The target was the metal-binding protein from Azospira.

Target sequence: MLNRRLLLCLALLAPALPLHAQEGGAPVIEIFHESACRPCGEWEAQLRANGFTVRRNEVVSVASTRRWLAVPENFASFVTARTGGYIIEGPVPPALIRQLLKEKPVALGLARAGTPAPAGQTELMFWGGRSAPFPAAP

Starting binder: DSPEEAAELLDMIAENLDELSPRERRIVKRLFNRYRDPILDANNPEARAAPMRELLEEIMEELSQ

The two are predicted to dock like this:
């Protein structure tokens, strides 16, 4: 039953797509911000440096965007984004966004209060305004 | 069902997830992951009500089995 030749064939038959074995390739993040947002530009650069494809949307009001996305007001920040079916409110470090997308917790998304970073800790945010600590990534 | 009521129910499920069995938690997480994109892709809170209701209904049906 155990067949070393079969195992080697399976390894050789693996397509040359190990970089895309994870679903969807590079993660896409849509960012919504108002004009003249310098902290947004810095955050976008961090996201791109960490492998995100950033789609930027300059809006008249981020507050209106938060209402569309039903982001609870207690999390409100200067920038709102969505990625992988989650909402990111504030300039969350890219590593924590990647961890979110890997763990896929039952939550609305991540929030980080404050400008400029790192004014607050990143936390899971829930639909009714509750929050929980998001695991610290070493 | 309003989007606000659906949000409250989702919060209650998420808050009590640890009280579910490991099998029940896997069911809830699987269903949530299925509906996460439809819920977020809706253009306004009213449009989100339908996929949120569908998620809640499937959770209740699966957990009753």
């Amino acid at each position: 039953m155990l067949n070393r030749r079969l195992l080697l064939c399976l390894a050789l038959l693996a397509p040359a797509l190990p970089l895309h074995a994870q679903e969807g390739g590079a993660p896409v993040i849509e960012i919504f911000h108002e004009s003249a947002c310098r902290p947004c530009g810095e955050w976008e650069a961090q996201l791109r440096a960490n492998g995100f494809t950033v789609r930027r949307n300059e809006v008249v009001s981020v507050a209106s965007t938060r209402r569309w996305l039903a982001v609870p007001e207690n999390f409100a920040s200067f920038v709102t984004a969505r990625t992988g079916g989650y909402i990111i409110e504030g300039p969350v470090p890219p590593a924590l966004i990647r961890q979110l997308l890997k763990e896929k917790p039952v939550a609305l998304g991540l929030a980080r209060a404050g400008t400029p970073a790192p004014a607050g800790q990143t936390e899971l945010m829930f639909w009714g305004g509750r929050s929980a600590p998001f695991p610290a990534a070493p | 069902d309003s989007p606000e009521e659906a949000a409250e129910l989702l919060d209650m499920i998420a808050e009590n997830l640890d009280e579910l069995s490991p099998r029940e938690r896997r069911i809830v997480k699987r269903l949530f992951n299925r509906y996460r994109d439809p819920i977020l892709d809706a253009n306004n809170p009213e449009a989100r009500a339908a996929p949120m209701r569908e998620l809640l209904e499937e959770i209740m049906e699966e957990l009753s089995q």

Every structure and binding outcome described here is a computed prediction, not a measurement.

## Mutant 1: A14R and R36A

Together, A14R in the binder's first helix and R36A in its second were predicted to impair binding severely. Ala14 had rested against target Phe126, while Arg36 had lain along target Gly85 and Tyr86 and hydrogen-bonded to the backbone of Gly84. The mutant could not be placed reliably, so crowding at position 14 and loss of the Arg36 contacts were only possible causes. The starting binder remained the working design.

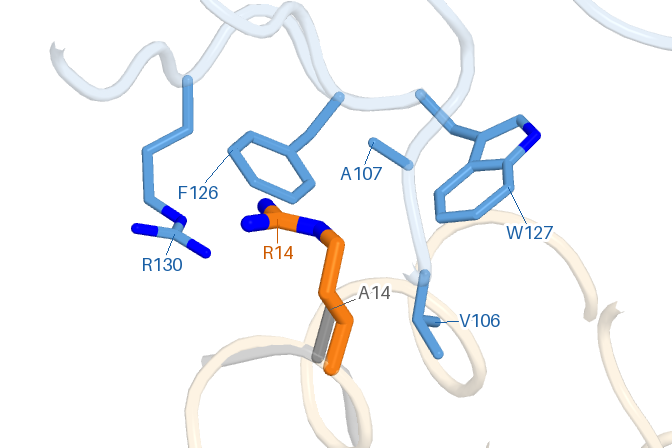
A14R overlaid on the earlier pose near target Val106, Phe126 and Trp127, with the old side chain gray, the new one orange and target residues blue. Each close-up shows one of several predicted models, with close polar atoms joined by dashes; the discussion ignores those that don't recur across predictions.

## Mutant 2: A7Y

A7Y, in the first helix, left predicted affinity about the same. Ala7 had touched target Trp127, and the larger tyrosine kept that contact while also reaching target Ala70. Meanwhile, binder Asp11 lost its packing against target Phe126 and Trp127, which may have offset any gain. The change was not kept.

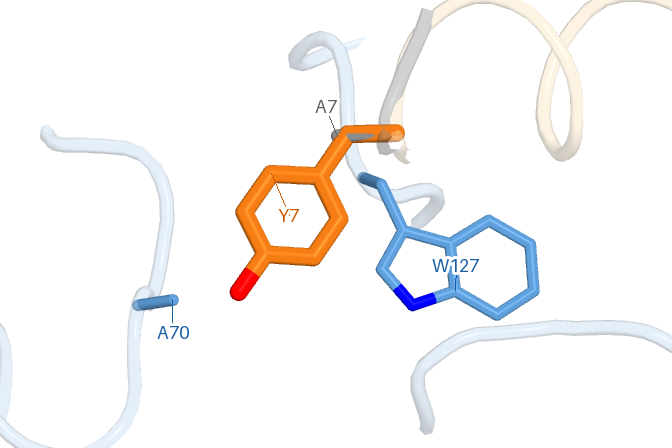
A7Y beside target Ala70 and Trp127.

## Mutant 3: F32W and R36E

With F32W and R36E in the second helix, the modelled interaction became much weaker, and both were dropped. Phe32 had sat among target Tyr86, Pro105, Val106 and Trp127, one helical turn from binder Arg36. No dependable structure of the complex emerged. Tryptophan may have been too bulky, or glutamate unable to replace arginine as a hydrogen-bond donor to the target backbone.

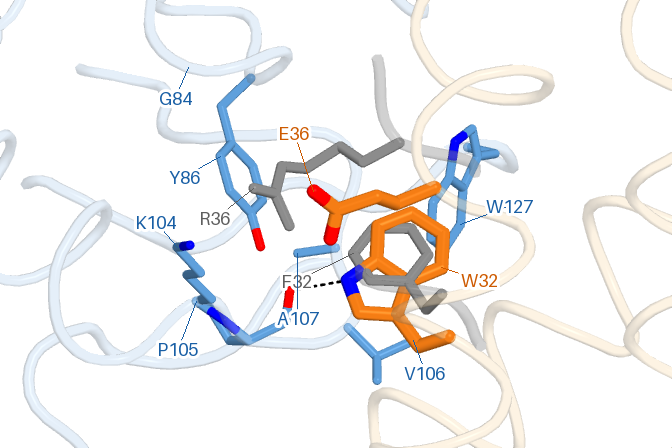
F32W and R36E with target Gly84, Tyr86, Val106 and Trp127.

## Mutant 4: L10F and L40E

The pairing of L10F and L40E was computed to be unfavorable and was set aside. Leu10, in the first helix, had contacted target Trp127. Leu40, in the second, had nestled against target Arg82, Gly85, Tyr86 and Ile87, with its backbone hydrogen-bonded to Arg82. Partly burying a carboxylate there could be costly even beside an arginine, but the mutant's placement was uncertain and Phe10 may also have contributed.

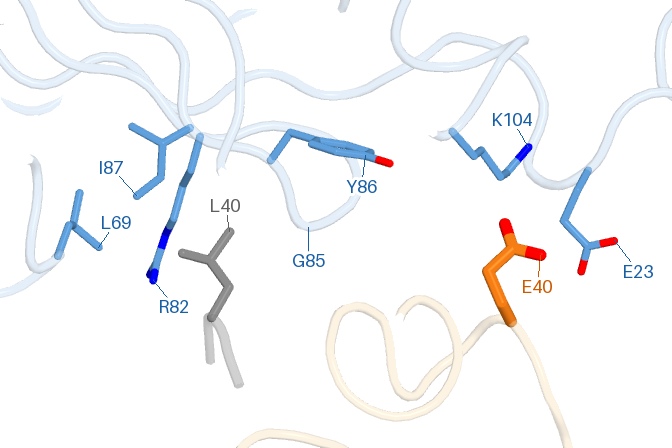
L40E overlaid on the earlier pose near target Arg82, Gly85, Tyr86 and Ile87.

## Mutant 5: F32I and R48F

F32I combined with R48F decreased predicted affinity, and neither was retained. Isoleucine removed the flat ring that had met target Tyr86 and Trp127. Arg48, in the binder's third helix, had hydrogen-bonded to the backbone of target Trp68 and leaned on Leu69. The model gave no trustworthy binding arrangement, and this pair alone could not show which change mattered.

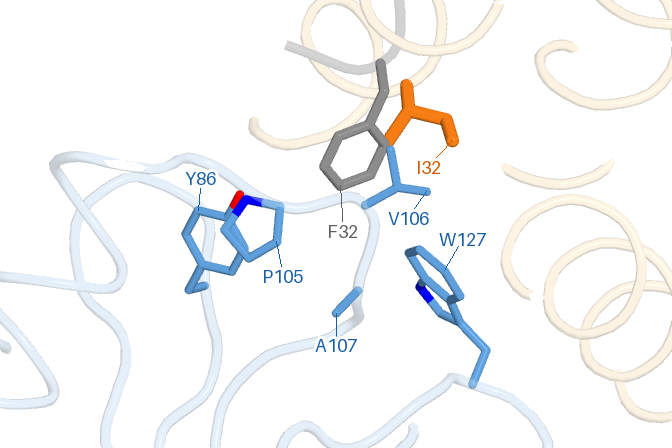
F32I among target Tyr86, Pro105, Val106 and Trp127.

## Mutant 6: D11R and L40D

D11R with L40D was computed to be strongly unfavorable, leaving the working design as it was. Asp11, in the first helix, had contacted target Phe126 and Trp127 and hydrogen-bonded to the backbone of Trp127 and Gly128. Arginine reversed its charge and added bulk, while Asp40 brought a charge to a site that had held a nonpolar side chain. Either could have been responsible, and the new contacts could not be determined.

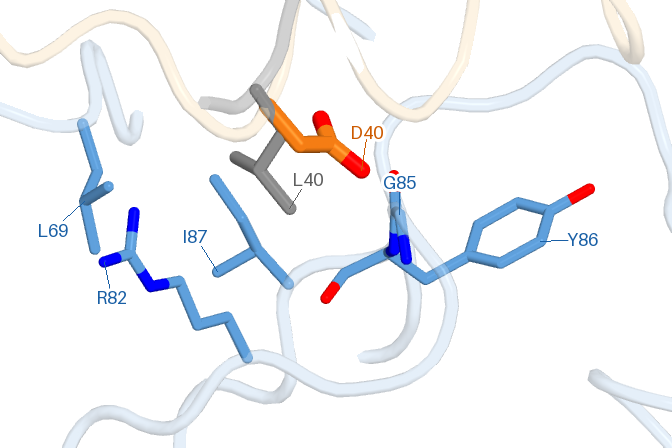
L40D overlaid on the earlier pose beside target Arg82, Tyr86 and Ile87.

## Mutant 7: R48F

On its own, R48F was predicted to impair binding and was discarded. Although the bound position was unresolved, a phenylalanine side chain cannot supply arginine's hydrogen bond to the backbone of target Trp68, which offered a plausible reason. This change might have accounted for the decline in mutant 5, leaving the effect of Ile32 unknown.

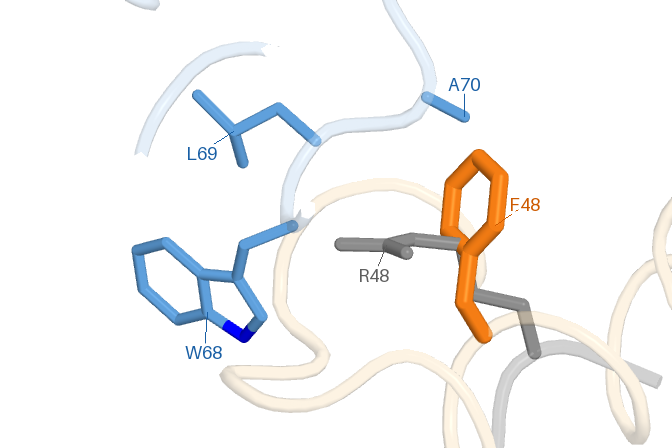
R48F next to target Trp68, Leu69 and Ala70.

## Mutant 8: F32H

F32H made the modelled interaction much stronger. Histidine preserved the contacts with target Tyr86, Val106 and Trp127, gave up Pro105, and added a hydrogen bond to the backbone of Ala107. The site probably suited a compact aromatic ring that could also satisfy a polar backbone group.

Elsewhere, binder Asp11 gained contact with target Gly128 and hydrogen bonds to the backbone of Gly129 and Arg130, while binder Asn33 lost contact with target Lys104. This mutant became the working design.

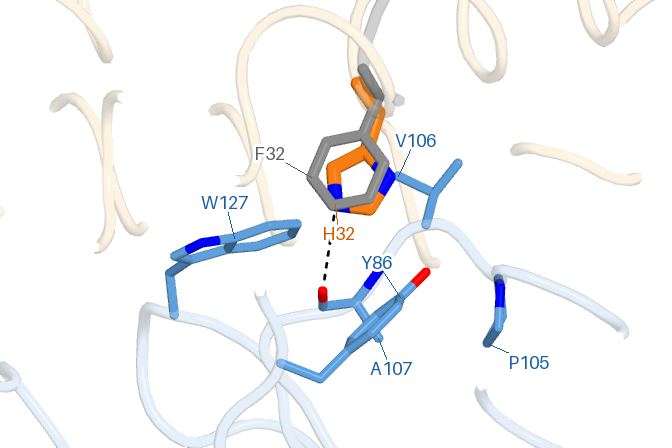
F32H with target Tyr86, Val106, Ala107 and Trp127.

## Mutant 9: H32L and R48L

After H32L and R48L, predicted affinity decreased sharply, so the working design kept His32 and Arg48. These side chains had hydrogen-bonded to the target backbone at Ala107 and Trp68, respectively, and leucine could do so at neither site. That was a reasonable explanation, though the complex was too uncertain to confirm it or to apportion the loss.

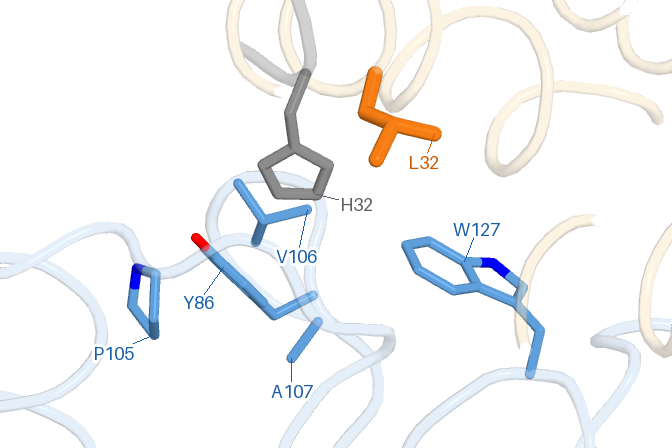
H32L near target Tyr86, Val106, Ala107 and Trp127.

## Mutant 10: M12A and K29G

M12A in the first helix and K29G in the second were jointly predicted to impair binding greatly, and were not adopted. Met12 had only grazed target Arg130, as Lys29 had target Val106, and the mutant had no reliable docked position. Such slight contacts did not explain the result. One possibility was that glycine destabilized the helix carrying binder His32 and Arg36.

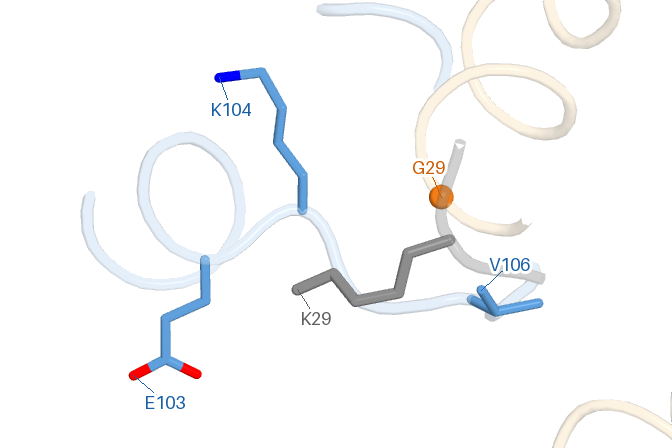
K29G beside target Glu103, Lys104 and Val106.

## Mutant 11: D11A

D11A was computed to be roughly neutral and was not carried forward. Asp11 had hydrogen-bonded along the target backbone from Trp127 to Arg130, whereas alanine simply rested against Trp127. Binder Glu15 gained contact with target Phe126, and the backbone of binder Asn43 bonded to target Trp68. These gains may have compensated, or the aspartate's bonds may have only just repaid the cost of stripping water from its charge.

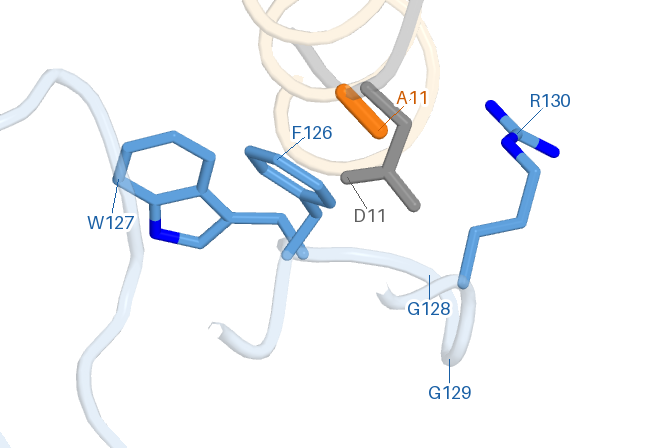
D11A against the target segment from Phe126 to Arg130.

## Mutant 12: L40F

With L40F, the modelled interaction stayed about as strong, and the working design retained leucine. Phenylalanine contacted target Trp68, Leu69 and Arg82 instead of Gly85, Tyr86 and Ile87, and the hydrogen bond from its backbone to Arg82 was lost. The ring apparently traded one patch of surface for another of similar value.

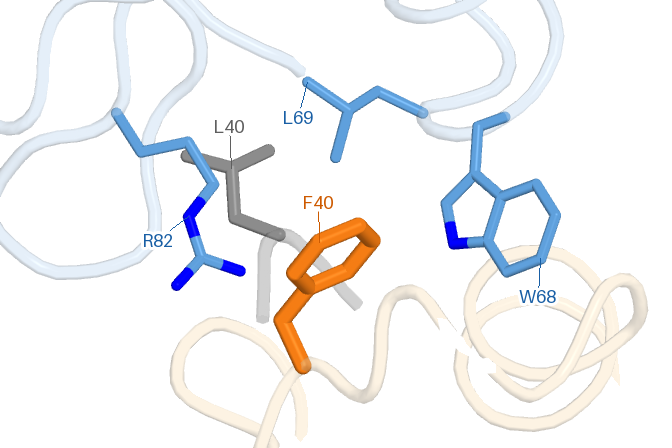
L40F with target Trp68, Leu69 and Arg82, the old binder overlaid on the new pose.

## Mutant 13: M52L

M52L, in the third helix, decreased predicted affinity and was rejected. Both methionine and leucine lay against target Trp127, so the contacts did not account for the difference. The longer, unbranched methionine may have fitted the indole ring more closely.

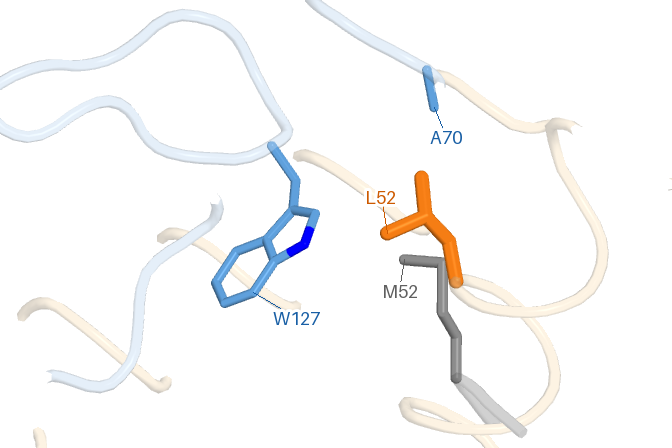
M52L near target Ala70 and Trp127.

## Mutant 14: D11G

D11G was predicted to improve binding. Glycine gave up the aspartate's hydrogen bonds and only brushed target Phe126, Trp127 and Arg130. Along the same binder helix, however, Met12, Ala14 and Glu15 gained contacts with target Arg130, Trp127 and Phe126, respectively, while Ala7 lost its contact with Trp127. Since alanine had been neutral, removing the side chain entirely may have let the helix settle more snugly. D11G joined F32H in the working design.

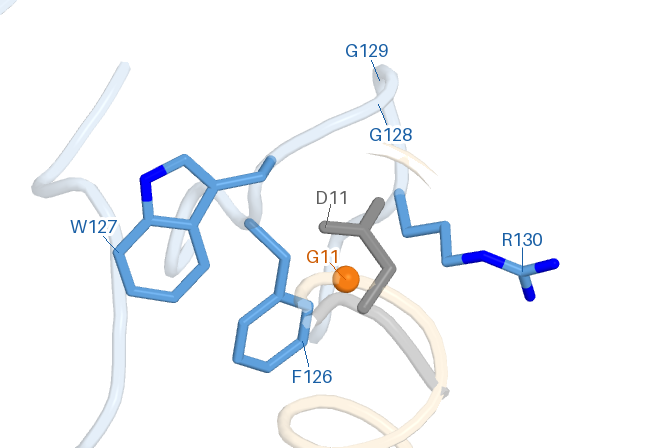
D11G alongside target Phe126, Trp127, Gly128, Gly129 and Arg130.

## Mutant 15: D41N and N44S

D41N in the second helix and N44S in the following loop were together computed to be favorable. Asp41 had made no consistent target contact, and its replacement lightly touched target Arg82. Ser44 sat against target Trp68, which Asn44 had scarcely reached. A smaller loop residue may have allowed a closer approach, or removing a negative charge may have helped, but neither change was tested alone. Both entered the working design.

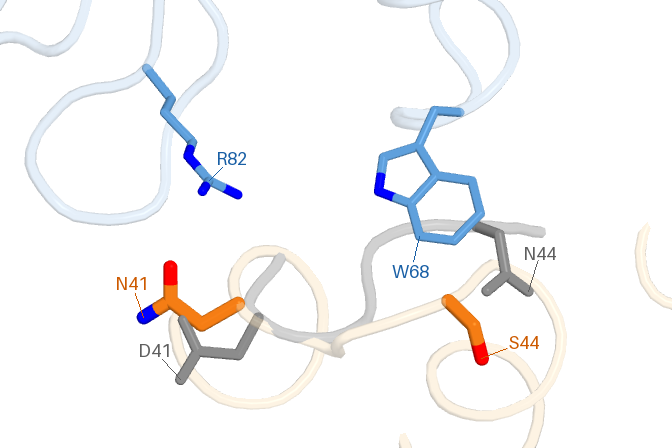
N44S and D41N with target Trp68 and Arg82.

## Mutant 16: E15A and L40V

E15A with L40V increased predicted affinity, and both were carried forward. Ala15 lost the salt bridge to target Arg130 but still lay against that residue and Phe126. Val40 kept leucine's contacts with target Arg82, Gly85, Tyr86 and Ile87, along with the hydrogen bond from its own backbone to Arg82. Binder Asp37 gained a hydrogen bond to the backbone of target Gly85. Shorter side chains may have permitted a closer fit, though their separate contributions were unknown.

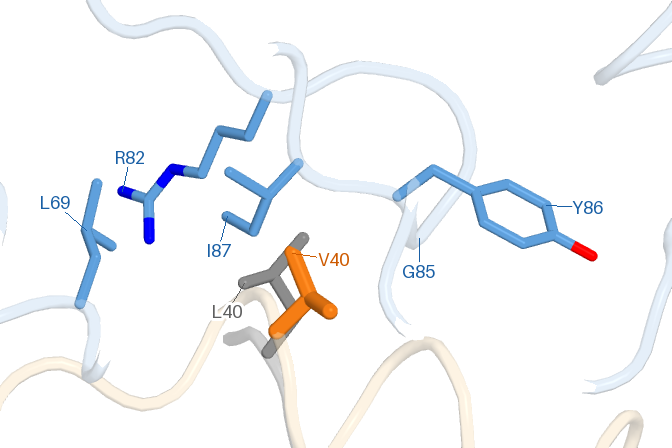
L40V among target Arg82, Gly85, Tyr86 and Ile87.

## Mutant 17: N41E and M52N

N41E and M52N made the modelled interaction far weaker and were dropped. Glu41 formed a salt bridge with target Arg82, and binder Pro45 met target Trp68, but the short, polar Asn52 almost lost touch with target Trp127. Hydrogen bonds from binder Asp37, Val40 and Arg48 to target Gly85, Arg82 and Trp68, respectively, also disappeared. Losing methionine was a plausible cause given M52L, although the new salt bridge might also have shifted the binder.

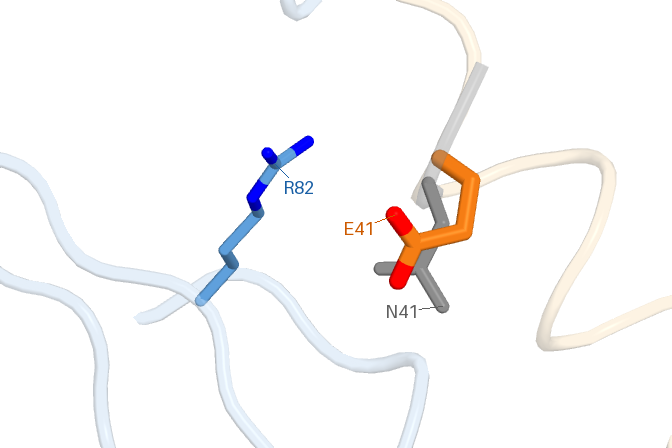
N41E beside target Arg82.

## Mutant 18: G11D and E19L

G11D and E19L, both in the first helix, were computed to be highly unfavorable and were not kept. Gly11 had skimmed target Phe126, Trp127 and Arg130, while Glu19 had lacked a regular partner on the target. The mutant could not be positioned with confidence. Restoring aspartate may have undone the fit that glycine allowed, but earlier designs had accommodated Asp11, so Leu19 or the intervening changes might also have mattered.

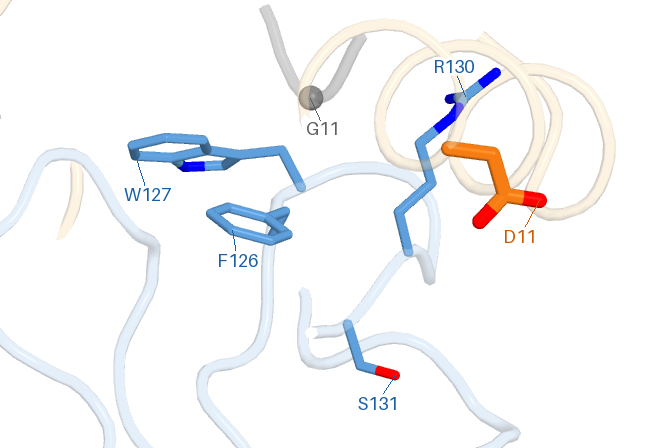
G11D overlaid on the earlier pose near target Phe126, Trp127, Arg130 and Ser131.

## The resulting design

Mutant 16 was the best design overall, carrying D11G, E15A, F32H, L40V, D41N and N44S. Its predicted binding was far stronger than that of the starting binder, and its interface was modelled with confidence.

Final sequence: DSPEEAAELLGMIAANLDELSPRERRIVKRLHNRYRDPIVNANSPEARAAPMRELLEEIMEELSQ

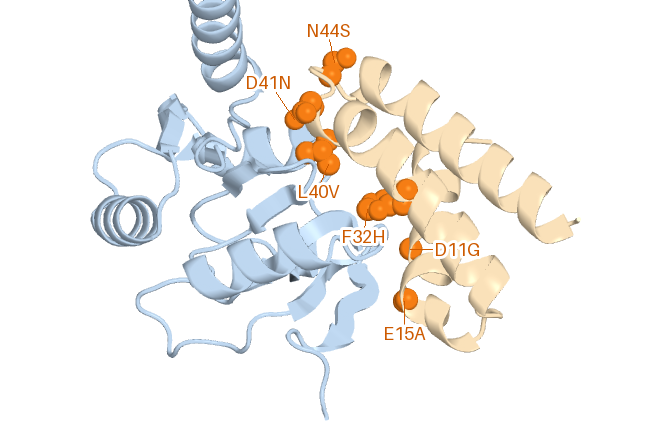
The whole final complex, with the target pale blue, the binder pale orange and side chains that differ from the start shown as orange spheres.

## What the predictions favored

The predictions favored a binder that covered target Tyr86, Val106, Phe126 and Trp127 while hydrogen-bonding to nearby target backbone. Binder His32 was the clearest example, combining aromatic contact with a bond to target Ala107. Arginine was preferred to phenylalanine at binder position 48, where it bonded to the backbone of target Trp68, and methionine to leucine at position 52, against target Trp127. Binder Arg36, bonded to target Gly84, also appeared worth preserving, although it was only ever changed alongside another residue.

Where the first helix faced target Phe126 to Arg130, the models favored small residues: glycine at position 11 and, on evidence from paired changes only, alanine at 14 and 15. Position 40 accommodated nonpolar side chains, with valine in the best design, and nearby Asn41 and Ser44 were favorable as a pair.

Predicted affinity fell in mutants with an acid at position 40, arginine at 11 or 14, glycine at 29, or tryptophan, isoleucine or leucine at 32. Each came with a second change, so the case for avoiding them was provisional. Extra polar contacts were no guarantee of improvement, since a salt bridge to target Arg82 accompanied a large predicted loss, while the bonds made by binder Asp11 and Glu15 proved dispensable. Overall, the predictions favored a close fit with small side chains on the first helix, methionine against target Trp127, and well-placed hydrogen bonds to the target backbone from the second and third helices.